Substitutions in a minibinder against Azospirillum dihydroneopterin aldolase

The surface this binder covers on Azospirillum dihydroneopterin aldolase consists mainly of two helices and adjoining loops, with nonpolar side chains lying among polar and charged ones. The binder lays two helices of its own against it. All structures and binding outcomes here come from computation, not measurement.

Target sequence: MPDDSQSGYLTIMNVLRPPPASAVMRRYDLVLRDYVGEFRIGVWDHEKTRTQRVRVSLTVTVEVPNRPFVDDLDAVVSYEYLIQGVEAFQQSPHIQLLEVLAEKLLALCLSPPQAVFARVQVEKLEIVPQAAGVGVVLTGARDQSQ

Starting binder sequence: NSSGGSDSDERNERLKEQMLEQIKDFIQIYEEAKKKGKKKNEKFLERVLQLIIMLLKGYDALS

In silico complex, binder last:
């Protein structure tokens, strides 16, 4: 039930005021690179009674107004939650598949409303001595059409 | 992707489900650490609460 006179008033007010200088958006990435932690992970019985070293690398693309950053932690989307989340996941109940851990990390990455894309890489470091690591990469995006 | 309007809604609903499951996971982690009652866990508990709050905000933003 929009009031037509109020709709007309708001239209006039919008024409008389220039749009804010920061109406254009820009993107930057949050990065957690090569975090090595101890995770309860794996499908085999010998894996279910111990932790093993897993390397986690996260990249999160965030979208913010295109204006100079304010030098204040509360004024930016901080990478701190990525560190906190990876630390917390080391205390989770046992997860069998790296793909499941990657999905959980992807949901964490995309949890800030400003997050539009994320890449999650997780690798077991101990199962193939000839390799620096073996694992999966999962990517995902938030729908921006709204 | 204009054809992805319905697909976009499904991706957001799937992301919401994953966030809800993750909130449940962090609540379990919080409760287990709280039962141990050690002072060294207080900072960890605070950090987990902040994660839960952030996930709730992200879940709400997708609704």

Each trial alters the best design so far and is compared with it. The binder has 63 residues, and every residue named with a higher number is the target's.

1. Problem: Binder Gln18, on the first helix, grazes target Glu103 and Ala107, while Phe44, on the second, rests against Ala88 and Gln91. What does Q18A/F44N do?
Solution: Predicted binding is essentially unchanged, and the pair is not kept. Ala18 brushes only Ala107, and Asn44 has no lasting contact, suggesting that the ring at 44 is dispensable.

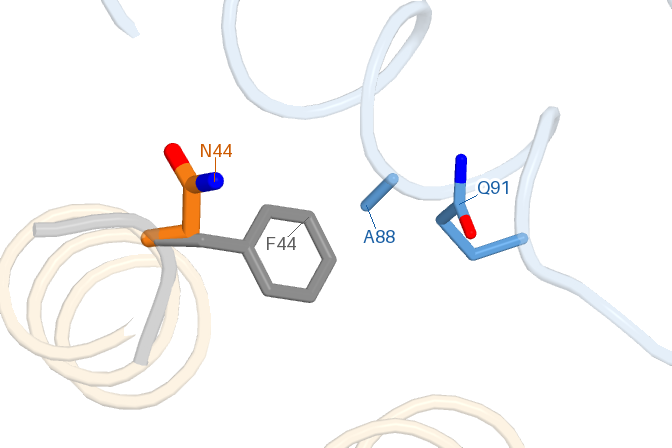
F44N beside target Ala88 and Gln91, with the old side chain gray, the new one orange and target residues blue. Throughout, dashed lines are the polar contacts of just the one model drawn; the text follows the consensus of the predictions, so the two can differ.

2. Problem: What if F44Q alone replaces the binder ring lying against target Ala88 and Gln91?
Solution: The calculation has no clear preference, so Phe44 stays. Gln44 just reaches Gln91; elsewhere, binder Met54 gains contact with Pro112 and Ile29 loses Ser92. This patch seems to tolerate a polar neighbor.

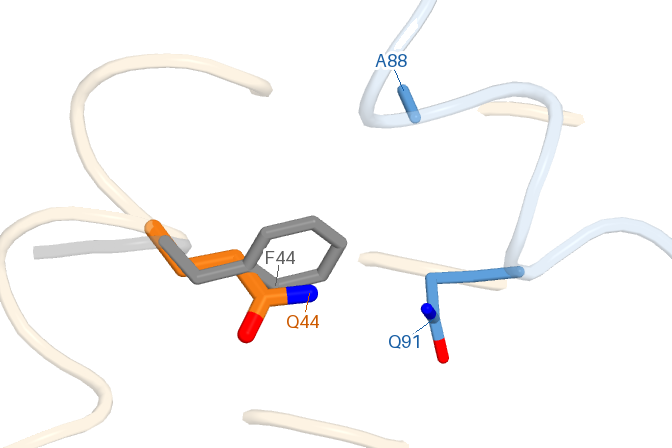
F44Q with target Ala88 and Gln91.

3. Problem: Binder Gln22, on the first helix, sits against target Phe89 and Leu108. How does Q22Y fare?
Solution: It is predicted to weaken binding and is dropped. The binder can no longer be placed reliably, perhaps because a ring is too bulky for this spot between the target helices.

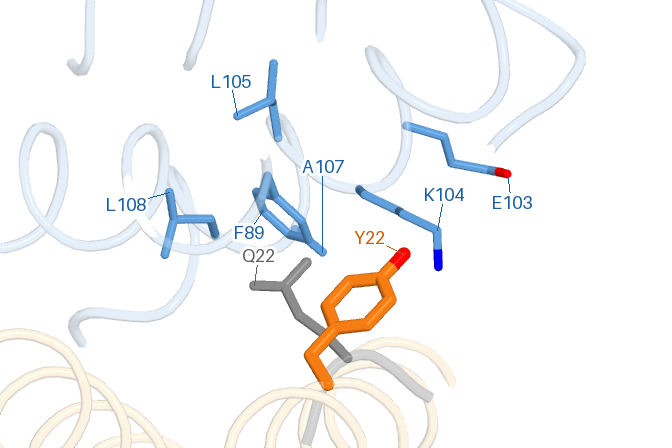
Q22Y among target Phe89, Lys104, Ala107 and Leu108.

4. Problem: Leu62, near the end of the binder's second helix, contacts Arg142 on a target strand. What follows from L62F?
Solution: Predicted binding stays level, and Leu62 remains. Phe62 only skims Arg142, while binder Arg47 gains a salt bridge to Glu80 and Gln50 a hydrogen bond to Gln84. The larger side chain apparently finds no extra surface to cover.

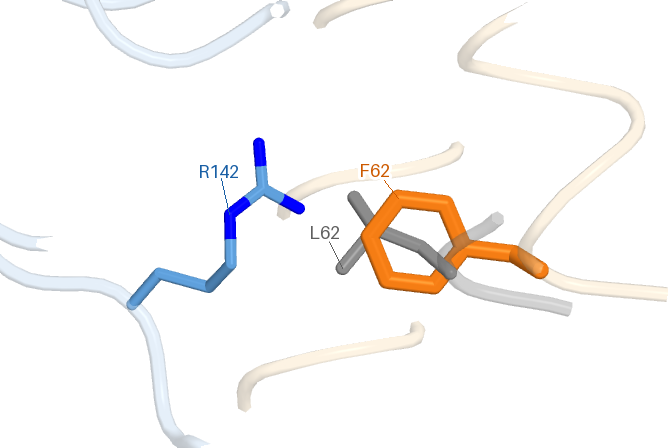
L62F beside target Arg142.

5. Problem: On the binder's second helix, Arg47 lies against target Gln84 and forms a salt bridge with Glu87, while Met54 meets Tyr81. What does R47L/M54Y do?
Solution: The pair is disfavored by the calculation and discarded. No dependable binding arrangement emerges. Losing the charge pair or replacing flexible methionine with a rigid ring could be responsible, but neither is tested alone.

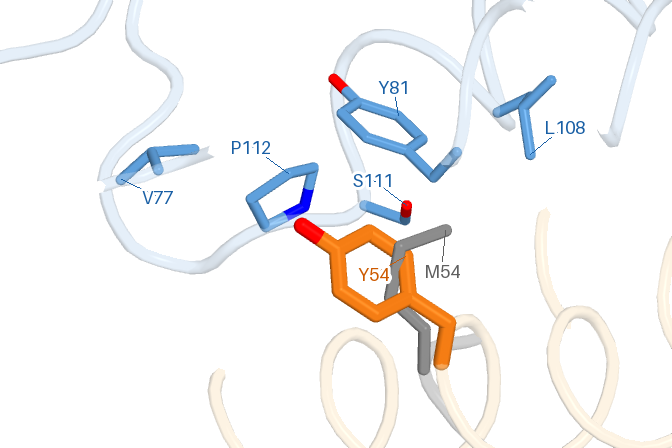
M54Y among target Tyr81, Leu108, Ser111 and Pro112.

6. Problem: Binder Asn12, early in the first helix, grazes target Asp143, and Phe44 covers Ala88 and Gln91. How does N12R/F44S compare?
Solution: It comes out about even in the prediction and is not adopted. Arg12 only brushes Asp143 despite their opposite charges, Ser44 has no stable partner, and binder Met54 gains Pro112. Again, the ring at 44 appears to contribute little.

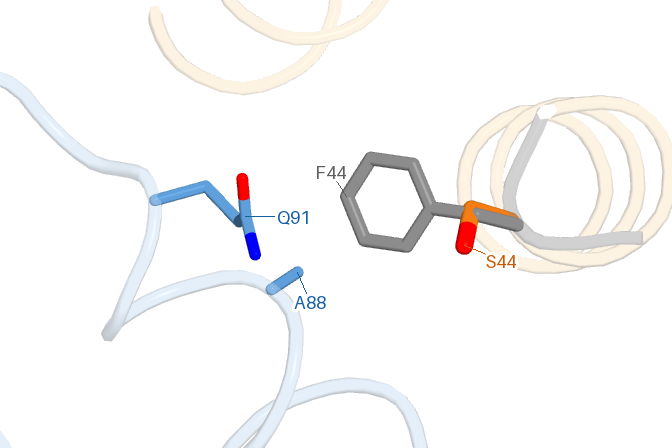
F44S with target Ala88 and Gln91.

7. Problem: Binder Phe26, on the first helix, presses against target Ala88 and Phe89. What happens with F26L?
Solution: Predicted binding is about the same, so Phe26 stays. Leu26 retains only a light touch on Ala88. A smaller nonpolar side chain may suffice, though the contacts do not explain why the lost packing costs so little.

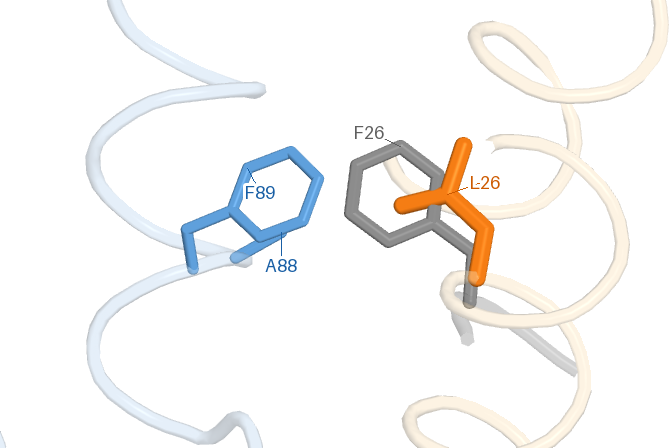
F26L beside target Ala88 and Phe89.

8. Problem: Binder Gln18 makes only glancing contact with target Glu103 and Ala107. What does Q18L do?
Solution: It is predicted to strengthen binding and is carried forward. Leu18 settles against Glu103, and binder Met54 gains Ser111 and Pro112. The benefit plausibly comes from closer packing, since even glutamate offers a neighbor some nonpolar carbon surface.

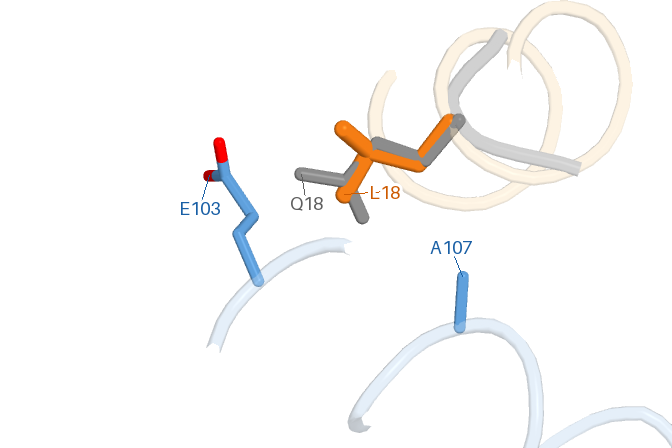
Q18L with target Glu103 and Ala107.

9. Problem: Binder Arg11, on the first helix, forms a salt bridge with Asp143 in a target loop. What is the effect of R11V?
Solution: The calculation favors neither version, and Arg11 remains. Val11 merely grazes Ala141 and Asp143. The lost bridge may be worth little because water competes for charges at an interface's edge.

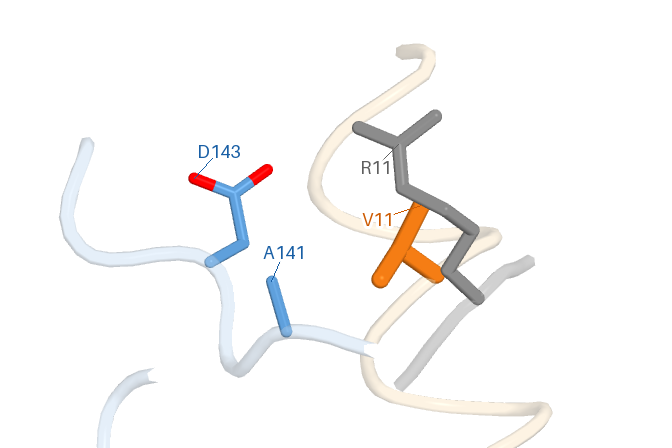
R11V near target Ala141 and Asp143.

10. Problem: On the binder's first helix, Arg14 pairs with the charge of target Glu103, and Gln22 contacts Phe89. How does R14L/Q22F fare?
Solution: Predicted binding is reduced, and the pair is dropped. The binder's placement becomes uncertain. The resemblance to Q22Y suggests crowding at 22, although losing the salt bridge could also contribute.

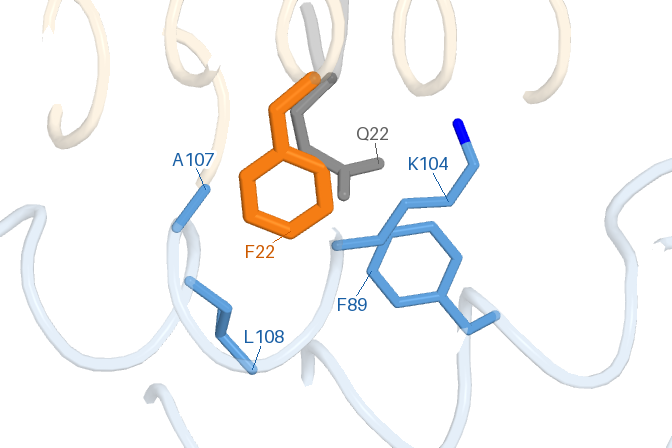
Q22F among target Phe89, Lys104, Ala107 and Leu108.

11. Problem: Binder Met19, on the first helix, lightly touches target Ala107, Leu110, Ser111 and Arg142. What does M19Y do?
Solution: It is predicted to impair binding and is not kept. Tyr19 lies against Ala107 and Ser111 and hydrogen-bonds to their backbone and that of Leu110. Other contacts appear, including a salt bridge from binder Glu21 to Lys104, but Phe44 loses Ala88, Leu55 loses Ser111 and Leu62 loses Arg142. Accommodating tyrosine may shift the binder at a net cost.

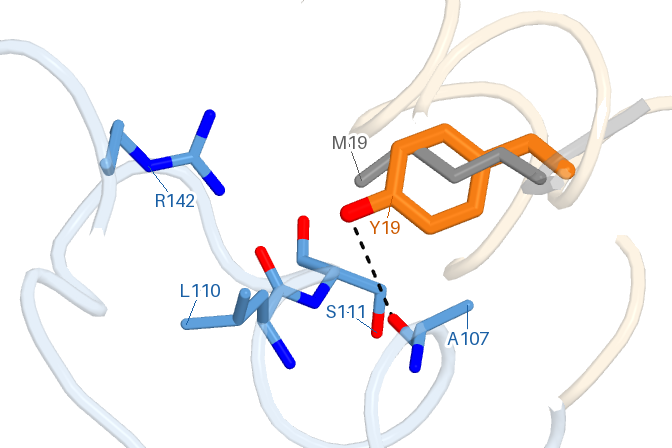
M19Y among target Ala107, Leu110, Ser111 and Arg142.

12. Problem: Binder Gln28, on the first helix, just reaches Pro93 in a target loop. What follows from Q28I?
Solution: Predicted binding holds steady, so Gln28 stays. Ile28 fits more closely against the nonpolar proline ring, but this contact may be too peripheral to matter.

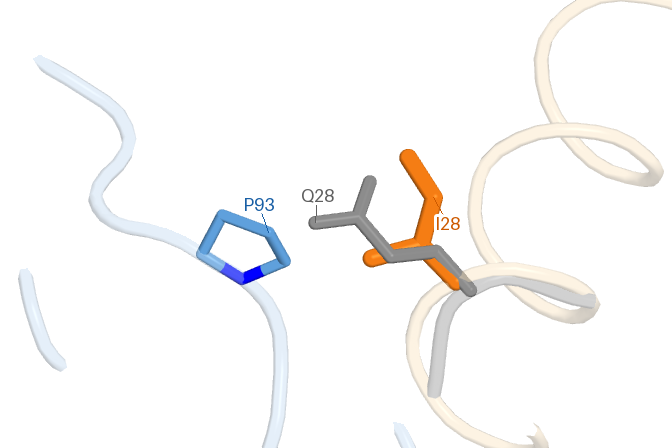
Q28I beside target Pro93.

13. Problem: Binder Arg11 forms its salt bridge with target Asp143, and Phe26 rests on Ala88 and Phe89. How does R11L/F26Q compare?
Solution: It comes out far behind in the prediction and is discarded. The complex has no reliable modelled arrangement. Since R11V and F26L are tolerated, the likelier cause is polar glutamine facing a nonpolar patch, though this trial does not isolate it.

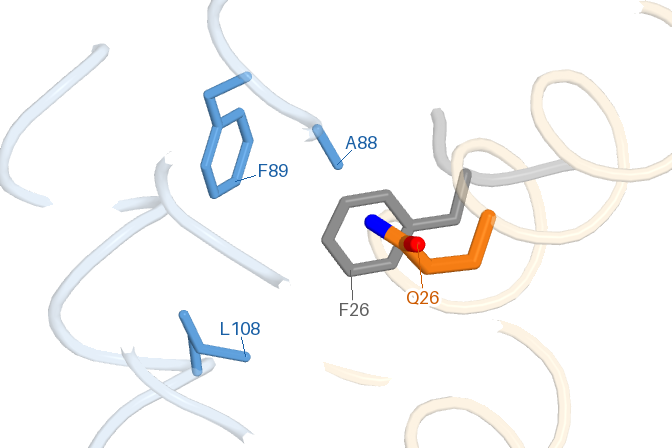
F26Q with target Ala88, Phe89 and Leu108.

14. Problem: Binder Met19 skims target Ala107, Leu110, Ser111 and Arg142, while Leu51, on the second helix, lies against Tyr81, Gln84 and Gly85. What does M19F/L51N do?
Solution: The pair is predicted to improve binding greatly, and both substitutions are kept. Phe19 sits firmly against the residues methionine only skimmed. Asn51 keeps the Gln84 contact and hydrogen-bonds to the backbone of Tyr81 and Gly85. Binder Gln22 gains contacts with Ala107 and Leu108, while Arg14 loses its bridge to Glu103 and Leu62 leaves Arg142. A ring without tyrosine's hydroxyl may fit better, and a short amide may suit the backbone accessible around glycine, but their contributions cannot be separated.

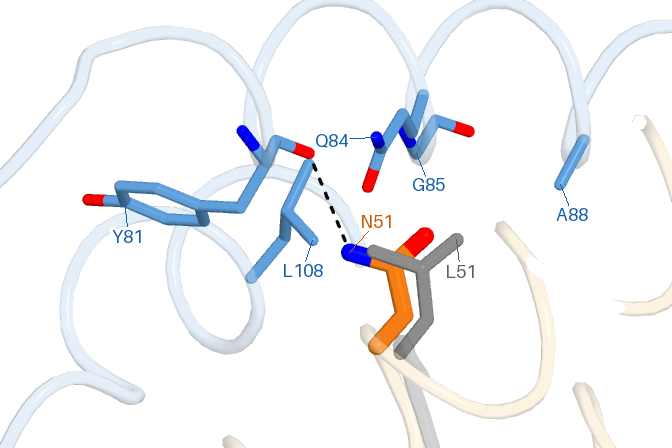
L51N among target Tyr81, Gln84 and Gly85.

15. Problem: Binder Gln22 now contacts target Phe89, Ala107 and Leu108 and hydrogen-bonds to the backbone of Lys104 and Leu108. What happens with Q22V?
Solution: It is favored by the calculation and carried forward. Val22 nestles against Phe89 and Lys104. Binder Arg14 regains its bridge to Glu103, while Leu15 loses Arg142 and Met54 loses Tyr81. Compact valine probably suits a tight site and avoids the cost of stripping water from an amide.

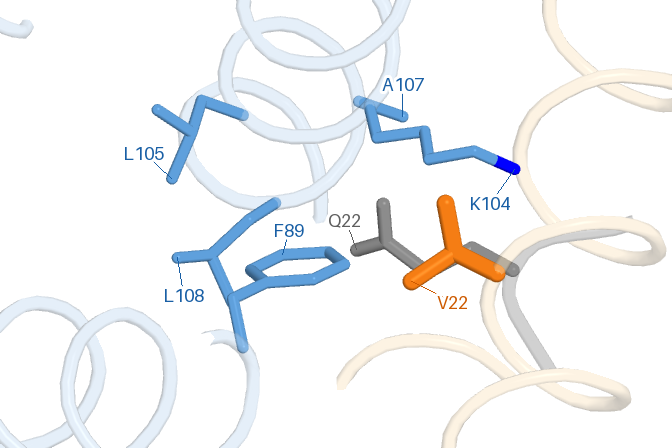
Q22V among target Phe89, Lys104, Ala107 and Leu108.

16. Problem: Binder Leu18 rests against target Glu103. What is the effect of L18E?
Solution: Predicted binding is little changed, and Leu18 stays. Glu18 maintains the packing despite bringing two negative charges close together. Contact may matter more here than nonpolar character, but the contacts do not explain why repulsion goes unpenalized.

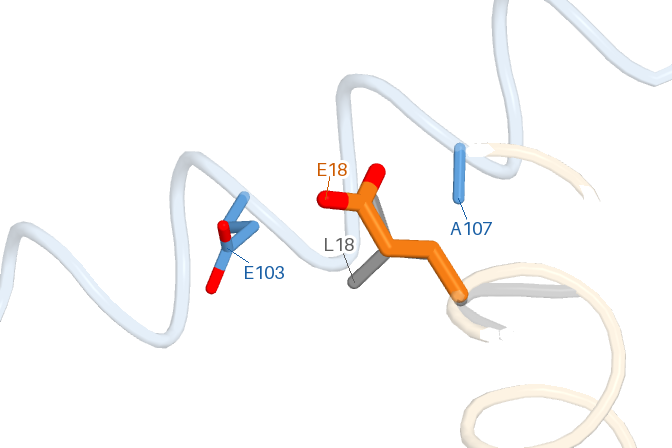
L18E with target Glu103 and Ala107.

17. Problem: Binder Ile29, on the first helix, lies against target Gln91 and Ser92. How does I29V fare?
Solution: It comes out level in the prediction and is not adopted. Val29 holds both contacts, so isoleucine's extra carbon seems unnecessary. Nearby, binder Phe26 gains Gly85 and loses Leu108.

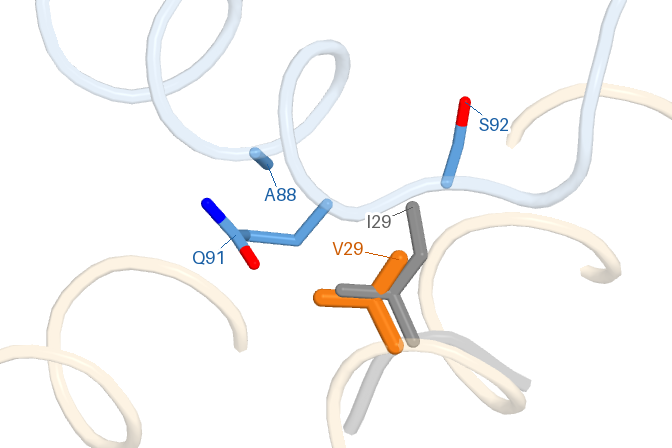
I29V with target Ala88, Gln91 and Ser92.

The best design overall carries Q18L/M19F/Q22V/L51N. It comes out far ahead of the start in the prediction, with a confidently modelled interface.

Final binder sequence: NSSGGSDSDERNERLKELFLEVIKDFIQIYEEAKKKGKKKNEKFLERVLQNIIMLLKGYDALS

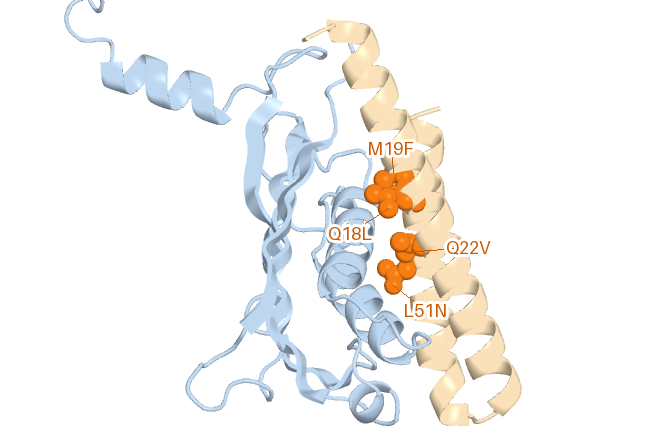
The final complex, with the target pale blue, the binder pale orange and side chains that differ from the start as orange spheres.

Against this target, the predictions favor a nonpolar face on the binder's first helix: compact valine at 22 against target Phe89 and Lys104, phenylalanine or leucine at 26 near Ala88, and a side chain such as leucine at 18 that lies against Glu103. They strongly favor phenylalanine at 19, over Ala107, Leu110 and Ser111, in combination with asparagine at 51, bonded to the backbone of Tyr81 and Gly85. Binder positions 11, 12, 28, 29, 44 and 62 tolerate the substitutions tried.

The predictions disfavor tyrosine at 19 or 22. Paired substitutions also argue, less directly, against phenylalanine at 22, polar glutamine at 26, and giving up binder Arg47's salt bridge to target Glu87 while placing tyrosine at 54.